Biochemist: How does a nanobody grip a site where small hydrophobic side chains and glycine backbone lie among arginines and asparagines? The target is a DUF1697 domain-containing protein from Hyphomicrobiales.

Target: MATKPSTYVILLRAIGPVTHRLMSMAAWREASAVAGFEAPETLVNTGNMIAGFDGSAIRASLVMADLLQGFGLGENVVPIVRKPSVLQRLIKADPIGEAAINRSNQTGVYFFAASKPDFSWLAAYDGPEAVHVVQDHLVIDFRGDVAQSGRLIRLIDKQCGVNTARNWNSVRRIAERCGMRDNSMRSASRSTGGP

Starting nanobody: QVQLVESGGGLVQAGGSLRLSCAASGYTFLINDVGWFRQAPGKEREGVAAMDVNLGITLYADSVKGRFTISRDKGKNTVYLQMDSLKPEDTATYYCAAFLDLPFGIFTTHWGQGTQVTVSS

The two are predicted to dock like this:
Amino acid sequence: MATKPSTYVILLRAIGPVTHRLMSMAAWREASAVAGFEAPETLVNTGNMIAGFDGSAIRASLVMADLLQGFGLGENVVPIVRKPSVLQRLIKADPIGEAAINRSNQTGVYFFAASKPDFSWLAAYDGPEAVHVVQDHLVIDFRGDVAQSGRLIRLIDKQCGVNTARNWNSVRRIAERCGMRDNSMRSASRSTGGP
Amino acid sequence: QVQLVESGGGLVQAGGSLRLSCAASGYTFLINDVGWFRQAPGKEREGVAAMDVNLGITLYADSVKGRFTISRDKGKNTVYLQMDSLKPEDTATYYCAAFLDLPFGIFTTHWGQGTQVTVSS
């Protein structure tokens, strides 16, 4: 009786031009497969991966962090791992509405490495952005050019720790792709496992 | 926002040295990579040196390896390009660039105004 690996979304922070020269997306997929990630797939031009893994999200994160060090990417390129159901719940909650689709570069989700980020500082925050807490994540409408929101970005970094963010359209695309993979994996599992 | 101000350009004899500086101000914590680019008249802008500010990893164009060194001063938010053994073909306008890692996967490049380096025979 074969155990079915869990699907994980893996988000990298701090991938820029120099680090991209050290690790291409193709090299990342290949190393991930060698390390035990099943059918690793990268999406969009940022560090987003969907892969199967036989183990917990915490174990997946540790294995991923170790393989990233093999590329010479130090502790600053930190993997943040989520189950697809987390992204699906964020999309369903949808605190910023359909306008976020039309302003995707101004709206999106912050993901945190900490399991329980401290959001208490939001009570005193009076900036122009619309910030929503959804299940240990921040969903933000910057309501303008993100480059002008340095105060909020700094507070998130300082108060909540290691994080990475994706625009709303990217979160939707990743969640959709996870659903398509789950259907394919269920079909393949039924075929190989039989009745 | 981030502002970049270059300095240190000038006229120098072949075989000489110059040190360019790039002072950053504003939301400098957003800077993920810094780099130096150059553009000679009638040519495309080309990368010369780059650094990931968090990892300290540096990259150089083949034409400048061993002669140019990128470095930074964490306390002053300043990036330097030490240029040694200068050649006439190094003559160009040199630009400092910062690659900002904005939220939501938005990466933007912010440029300084440039500083002229002229290397005479």

Structural biologist: It must cover nonpolar surface without stranding polar groups. All structures and outcomes here are computed predictions, with nothing measured at the bench. Numbering runs sequentially along each chain, following no antibody scheme. Each variant is built on and compared with the reference, the best design so far.

Biochemist: What do F104I and I106L in CDR3 do?

Structural biologist: They give a large predicted gain, and both enter the reference. F104 lies along target Q106 to G108, Y110 and F142. The smaller I104 keeps F142, meets N105 and V146, and moves its backbone hydrogen bond from target A165 to N167. L106 rests against target N105, which I106 only grazes. Neither mutation can be credited alone.

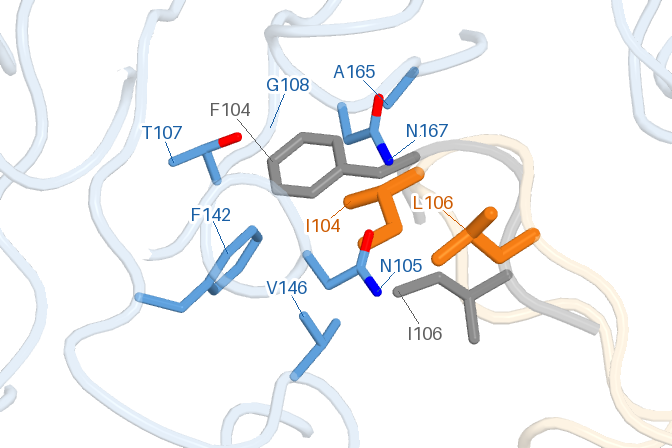
F104I and I106L near target N105, F142, V146 and N167, with old side chains gray, new ones orange and target residues blue. Dashes in these pictures mark polar contacts in a single prediction; the description keeps to bonds found in a majority of the models.

Biochemist: And A50N with D52T, in CDR2?

Structural biologist: Binding is predicted to weaken. Position 50 still skims target V18 and position 52 still leans on it, but binder D33 loses target G16, and L106 loses target N105. The cost may be indirect.

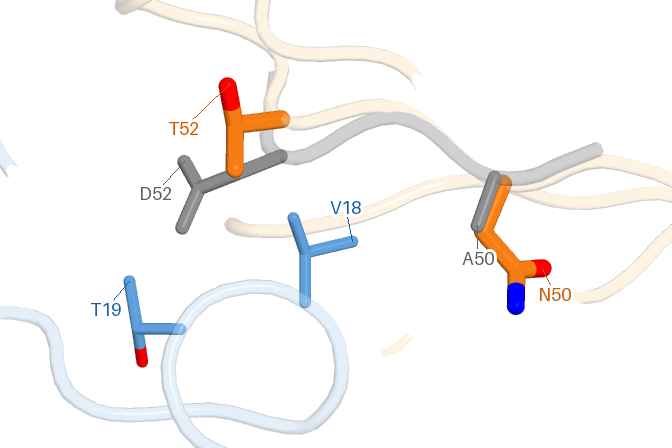
A50N and D52T beside target V18 and T19.

Biochemist: What about I57H in CDR2 with I104Y?

Structural biologist: That is a large predicted loss. In the reference, I57 covers target V18 and L22, and I104 meets target F142 and V146. Polar rings may suit these greasy patches poorly, but the variant cannot be placed reliably.

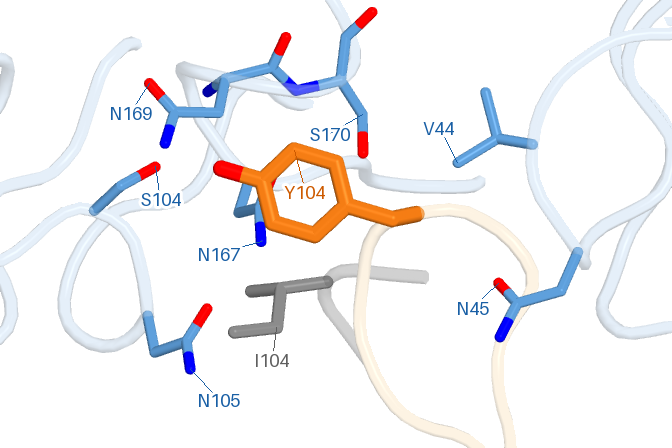
I104Y overlaid on the reference pose, near target N105 and N167.

Biochemist: How do M51L and L59F in CDR2 fare?

Structural biologist: They are predicted to impair binding greatly. Position 51 stays marginal. L59 touches target V18 and R21, whereas F59 keeps only R21, and binder I57 loses target L22. The rigid ring may disturb this aliphatic cluster.

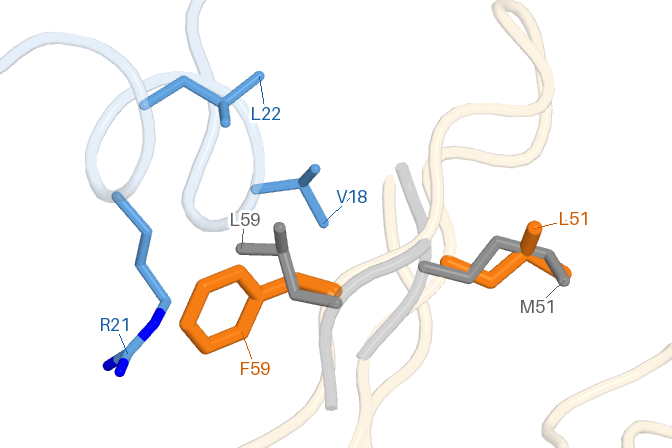
M51L and L59F with target V18, R21 and L22.

Biochemist: Suppose F29W in CDR1 accompanies I104L?

Structural biologist: The result is a predicted loss. W29 keeps target G150, hydrogen-bonds to its backbone and adds R154. L104 trades target N105 and V146 for Q106 to G108 and R166, while binder G105 loses its backbone bond to target A165. The CDR3 disruption may outweigh the additions.

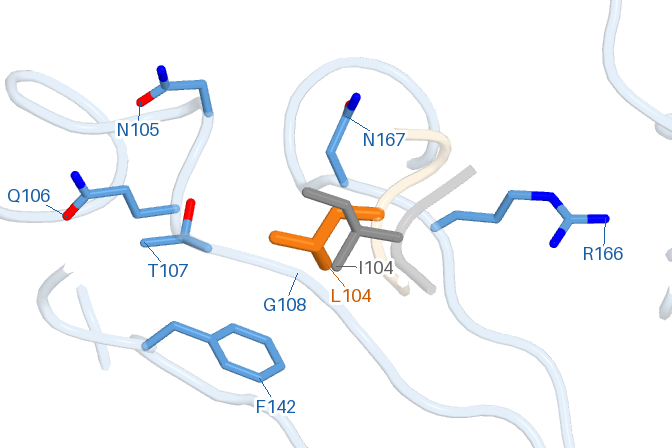
I104L among target N105 to G108, F142 and N167.

Biochemist: What if I104L is paired with its neighbor, P103L?

Structural biologist: Predicted binding weakens sharply. P103 sits against target V146 and I153, while L103 makes only glancing contacts, and the bond from binder G105 to target A165 disappears again. Proline's ring probably helps shape the loop.

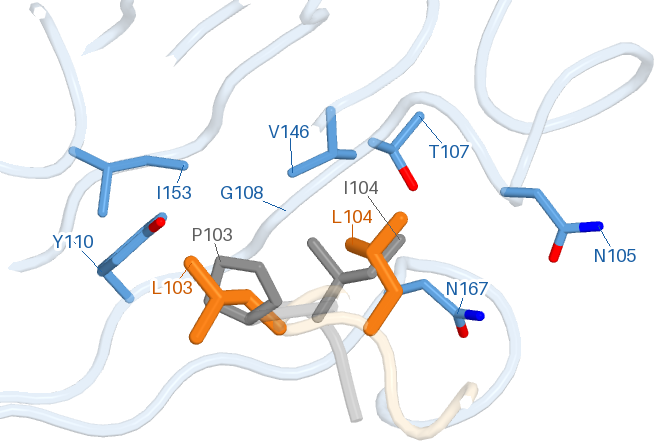
P103L and I104L near target V146, I153 and N167.

Biochemist: What comes of D33H in CDR1 with F99W in CDR3?

Structural biologist: A large predicted loss, with no dependable placement. D33 normally contacts target G16 to V18 and hydrogen-bonds to the V18 backbone, while F99 covers target P17. Larger side chains may crowd this loop.

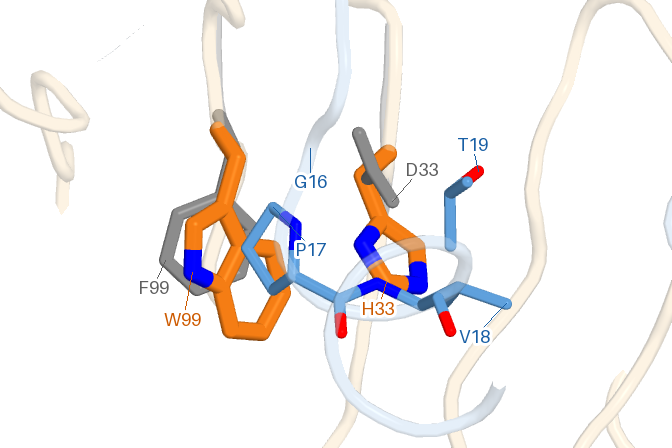
D33H and F99W overlaid on the reference pose, at target G16 to T19.

Biochemist: And L59T together with I104L?

Structural biologist: They are predicted to weaken binding severely. Threonine offers less hydrocarbon than L59 presents to target V18 and R21, and leucine alters the branching beside target F142. The new contacts are too uncertain to confirm either explanation.

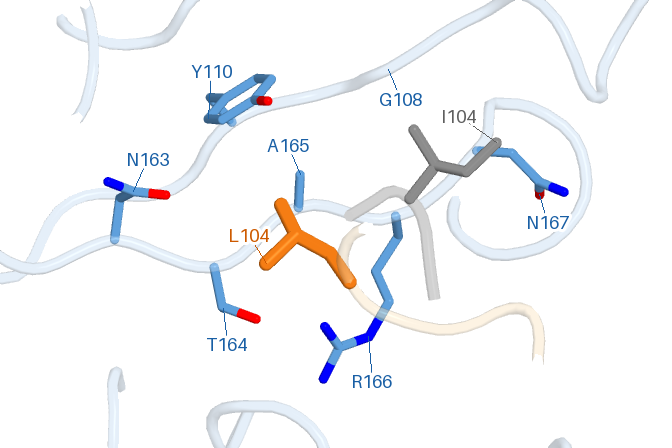
I104L overlaid on the reference pose, near target Y110 and A165 to N167.

Biochemist: How about L30Y in CDR1 with L59P?

Structural biologist: The predicted loss is large. Y30 retains target A147 and adds I153, plus hydrogen bonds to the backbone of V146, A147 and G150. But P59 gives up target R21, and binder G105 loses its bond to target A165. Proline may distort its strand more than the new bonds can repay.

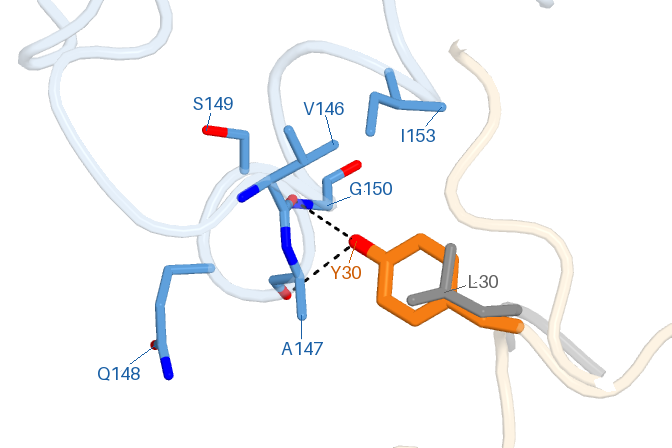
L30Y beside target V146 to G150 and I153.

Biochemist: What happens when D52T and L59F are combined?

Structural biologist: Binding is predicted to be strongly impaired. Both positions keep their target partners, yet binder D33 loses target G16, P17 and its hydrogen bond to V18. I infer that CDR2 changes can unsettle this neighboring anchor.

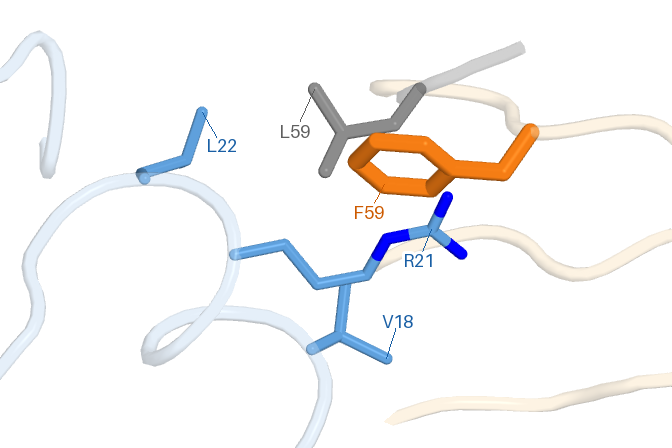
L59F with target V18, R21 and L22.

Biochemist: And the methionines, D52M and I104M?

Structural biologist: They bring a large predicted loss. Flexible chains replace compact ones at target V18 and at F142 and V146, respectively. No trustworthy arrangement emerges, so contacts cannot explain it.

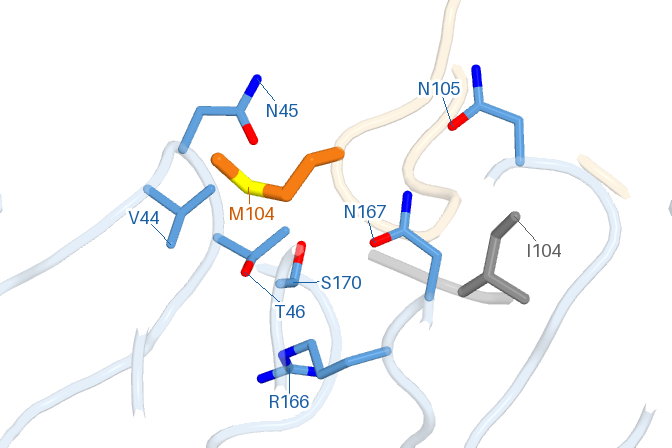
I104M overlaid on the reference pose, near target N45, N105 and N167.

Biochemist: What does D101R in CDR3 do alongside I104L?

Structural biologist: The pair is predicted to weaken binding greatly. D101 lies against target A14, next to R13, so arginine might meet repulsion. However, the variant's position is unresolved, and I104L may contribute.

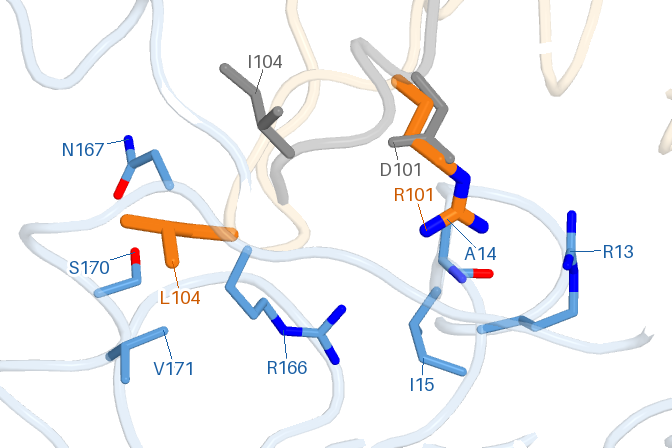
D101R and I104L overlaid on the reference pose, near target R13, A14 and R166.

Biochemist: How about I104Q and T108Y in CDR3?

Structural biologist: They are predicted to strengthen binding greatly, and both join the reference. T108 has no stable partner, whereas Y108 lies on target P17, and aromatic rings pair well with proline. Q104 gives up the close contacts of I104, merely brushing target N105, D145, V146 and T46. The binder shifts, bringing its F29 onto target R154 and its L30 onto I153. Either mutation could drive the gain.

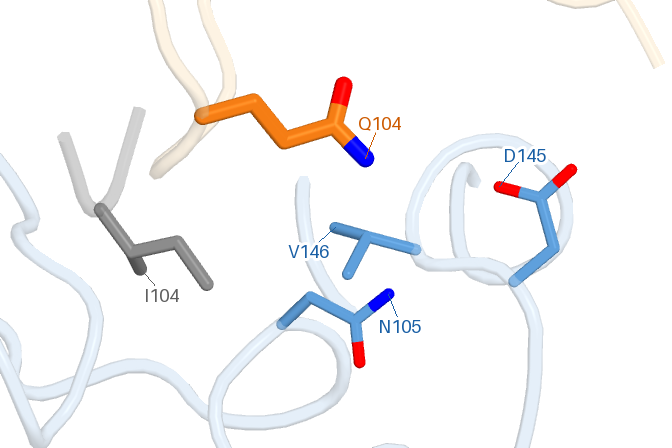
I104Q near target N105, D145 and V146, with the old binder overlaid on the new pose.

Biochemist: From there, what about D33I with P103Q?

Structural biologist: A large predicted loss follows, without a credible bound arrangement. Isoleucine cannot reproduce the D33 hydrogen bond to target V18. Glutamine removes the proline now nestled against target G108, V146 and A165 to N167. Both are plausible causes.

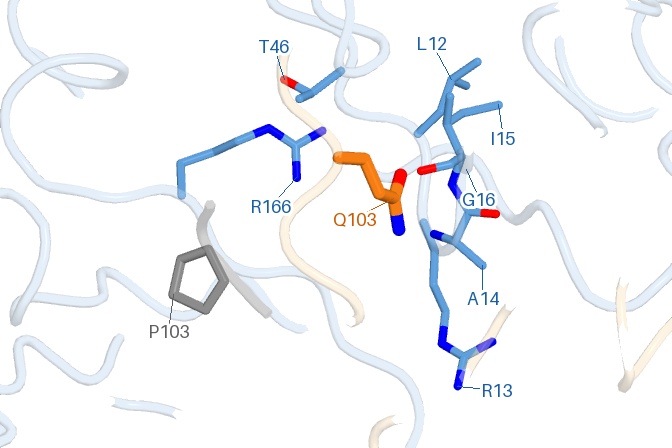
P103Q overlaid on the reference pose, near target R13 to G16 and R166.

Biochemist: And F29N plus A50V?

Structural biologist: Predicted binding is much weaker. N29 hydrogen-bonds to target G150 and R154 but lacks the phenyl ring's contact with I153. V50 presses on target V18, which alanine only skims, while binder D33 loses its close packing there and Y108 leaves target P17. Polar bonds apparently fail to replace the lost packing.

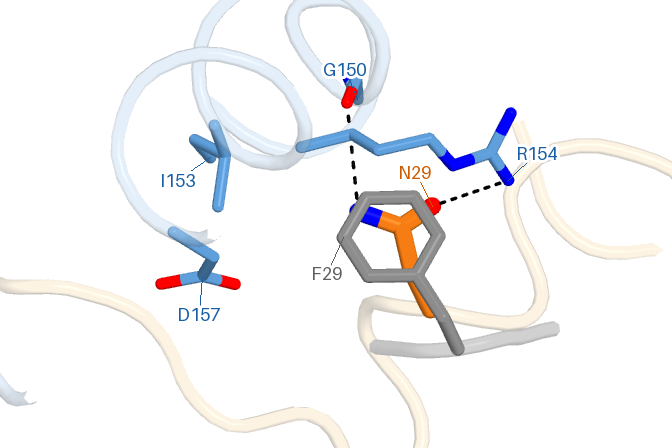
F29N with target G150, I153, R154 and D157.

Biochemist: What follows from N32G in CDR1 and L102N in CDR3?

Structural biologist: They are predicted to impair binding heavily, leaving the pose uncertain. N32 has only faint contacts, but L102 covers target V146 and A147. An amide probably suits that nonpolar patch less well, and glycine may loosen CDR1.

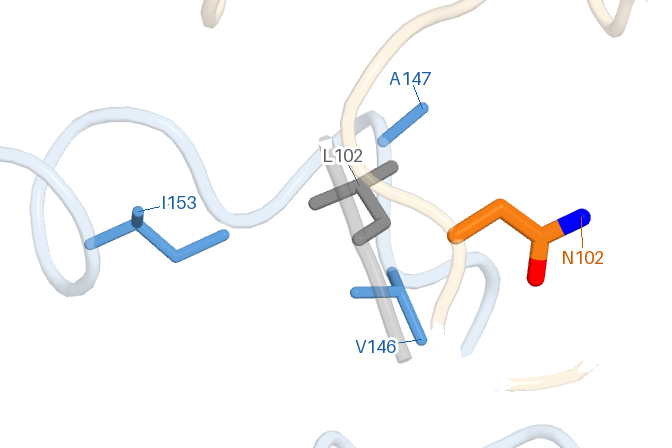
L102N overlaid on the reference pose, at target V146, A147 and I153.

Biochemist: How does L30V with D101P turn out?

Structural biologist: As a large predicted loss. Position 30 moves from target I153 to G150, and position 101 from grazing target R13 and A14 to grazing I153. The binder shifts, its Y27 and F29 losing target G150, and F29 also losing I153. Proline may redirect CDR3 at the expense of CDR1.

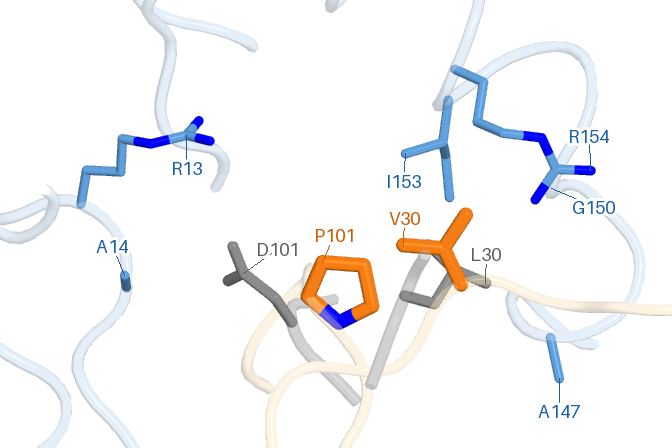
L30V and D101P with target R13, A14, G150 and I153.

Biochemist: And F99I with L106F, in CDR3?

Structural biologist: They are predicted to weaken binding. F99 spans target I15 to P17, while I99 reaches only P17. F106 keeps target I15 and G16 but exchanges H20 and N45 for A14. Binder P103 gains a backbone bond to target N167, which seemingly cannot offset D33 losing its bond to target V18.

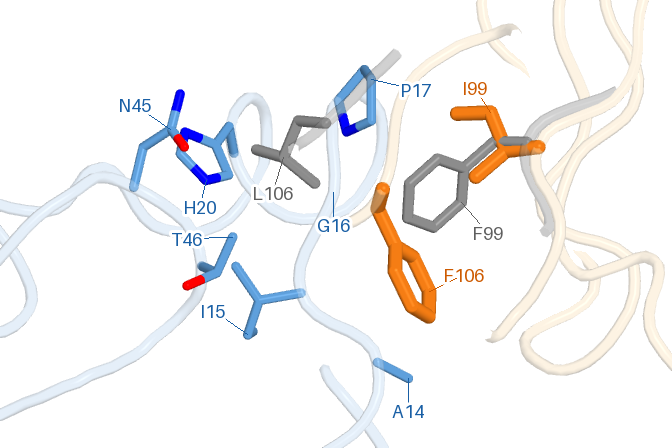
F99I and L106F near target A14 to P17, H20 and N45.

Biochemist: Which design is best overall?

Structural biologist: The one carrying F104Q, I106L and T108Y, a large predicted gain over the start, with a confidently modelled interface.

Its sequence: QVQLVESGGGLVQAGGSLRLSCAASGYTFLINDVGWFRQAPGKEREGVAAMDVNLGITLYADSVKGRFTISRDKGKNTVYLQMDSLKPEDTATYYCAAFLDLPQGLFYTHWGQGTQVTVSS

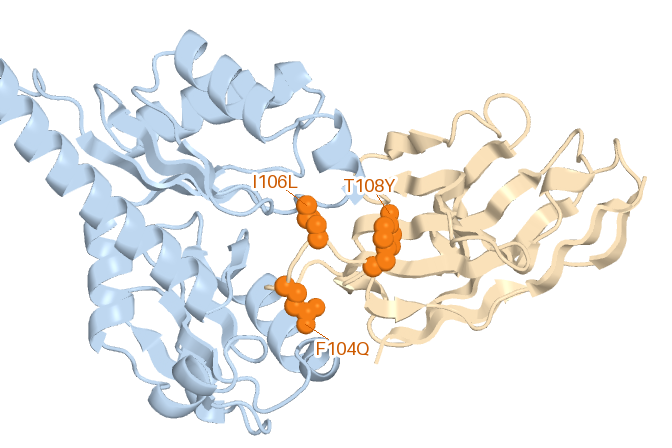
The final complex, target pale blue and binder pale orange, with Q104, L106 and Y108 as orange spheres.

Biochemist: So what does this target want from a binder?

Structural biologist: The predictions favor enclosing the target loop from I15 to L22. Binder F99 and Y108 put aromatic rings on P17, L106 covers I15 and G16, and D33 hydrogen-bonds to the V18 backbone. Binder D52 and aliphatic I57 and L59 surround V18. Around target V146 to R154, they favor aromatic Y27 and F29, aliphatic L30 and L102, and rigid P103 on the binder. Position 104 can be polar and lightly engaged, at least alongside Y108.

They disfavor variants that replace L59, D33 or P103, put amides at 29 or 102, or add hydrogen bonds while sacrificing existing contacts. Since the mutations come in pairs, these individual preferences remain inferences.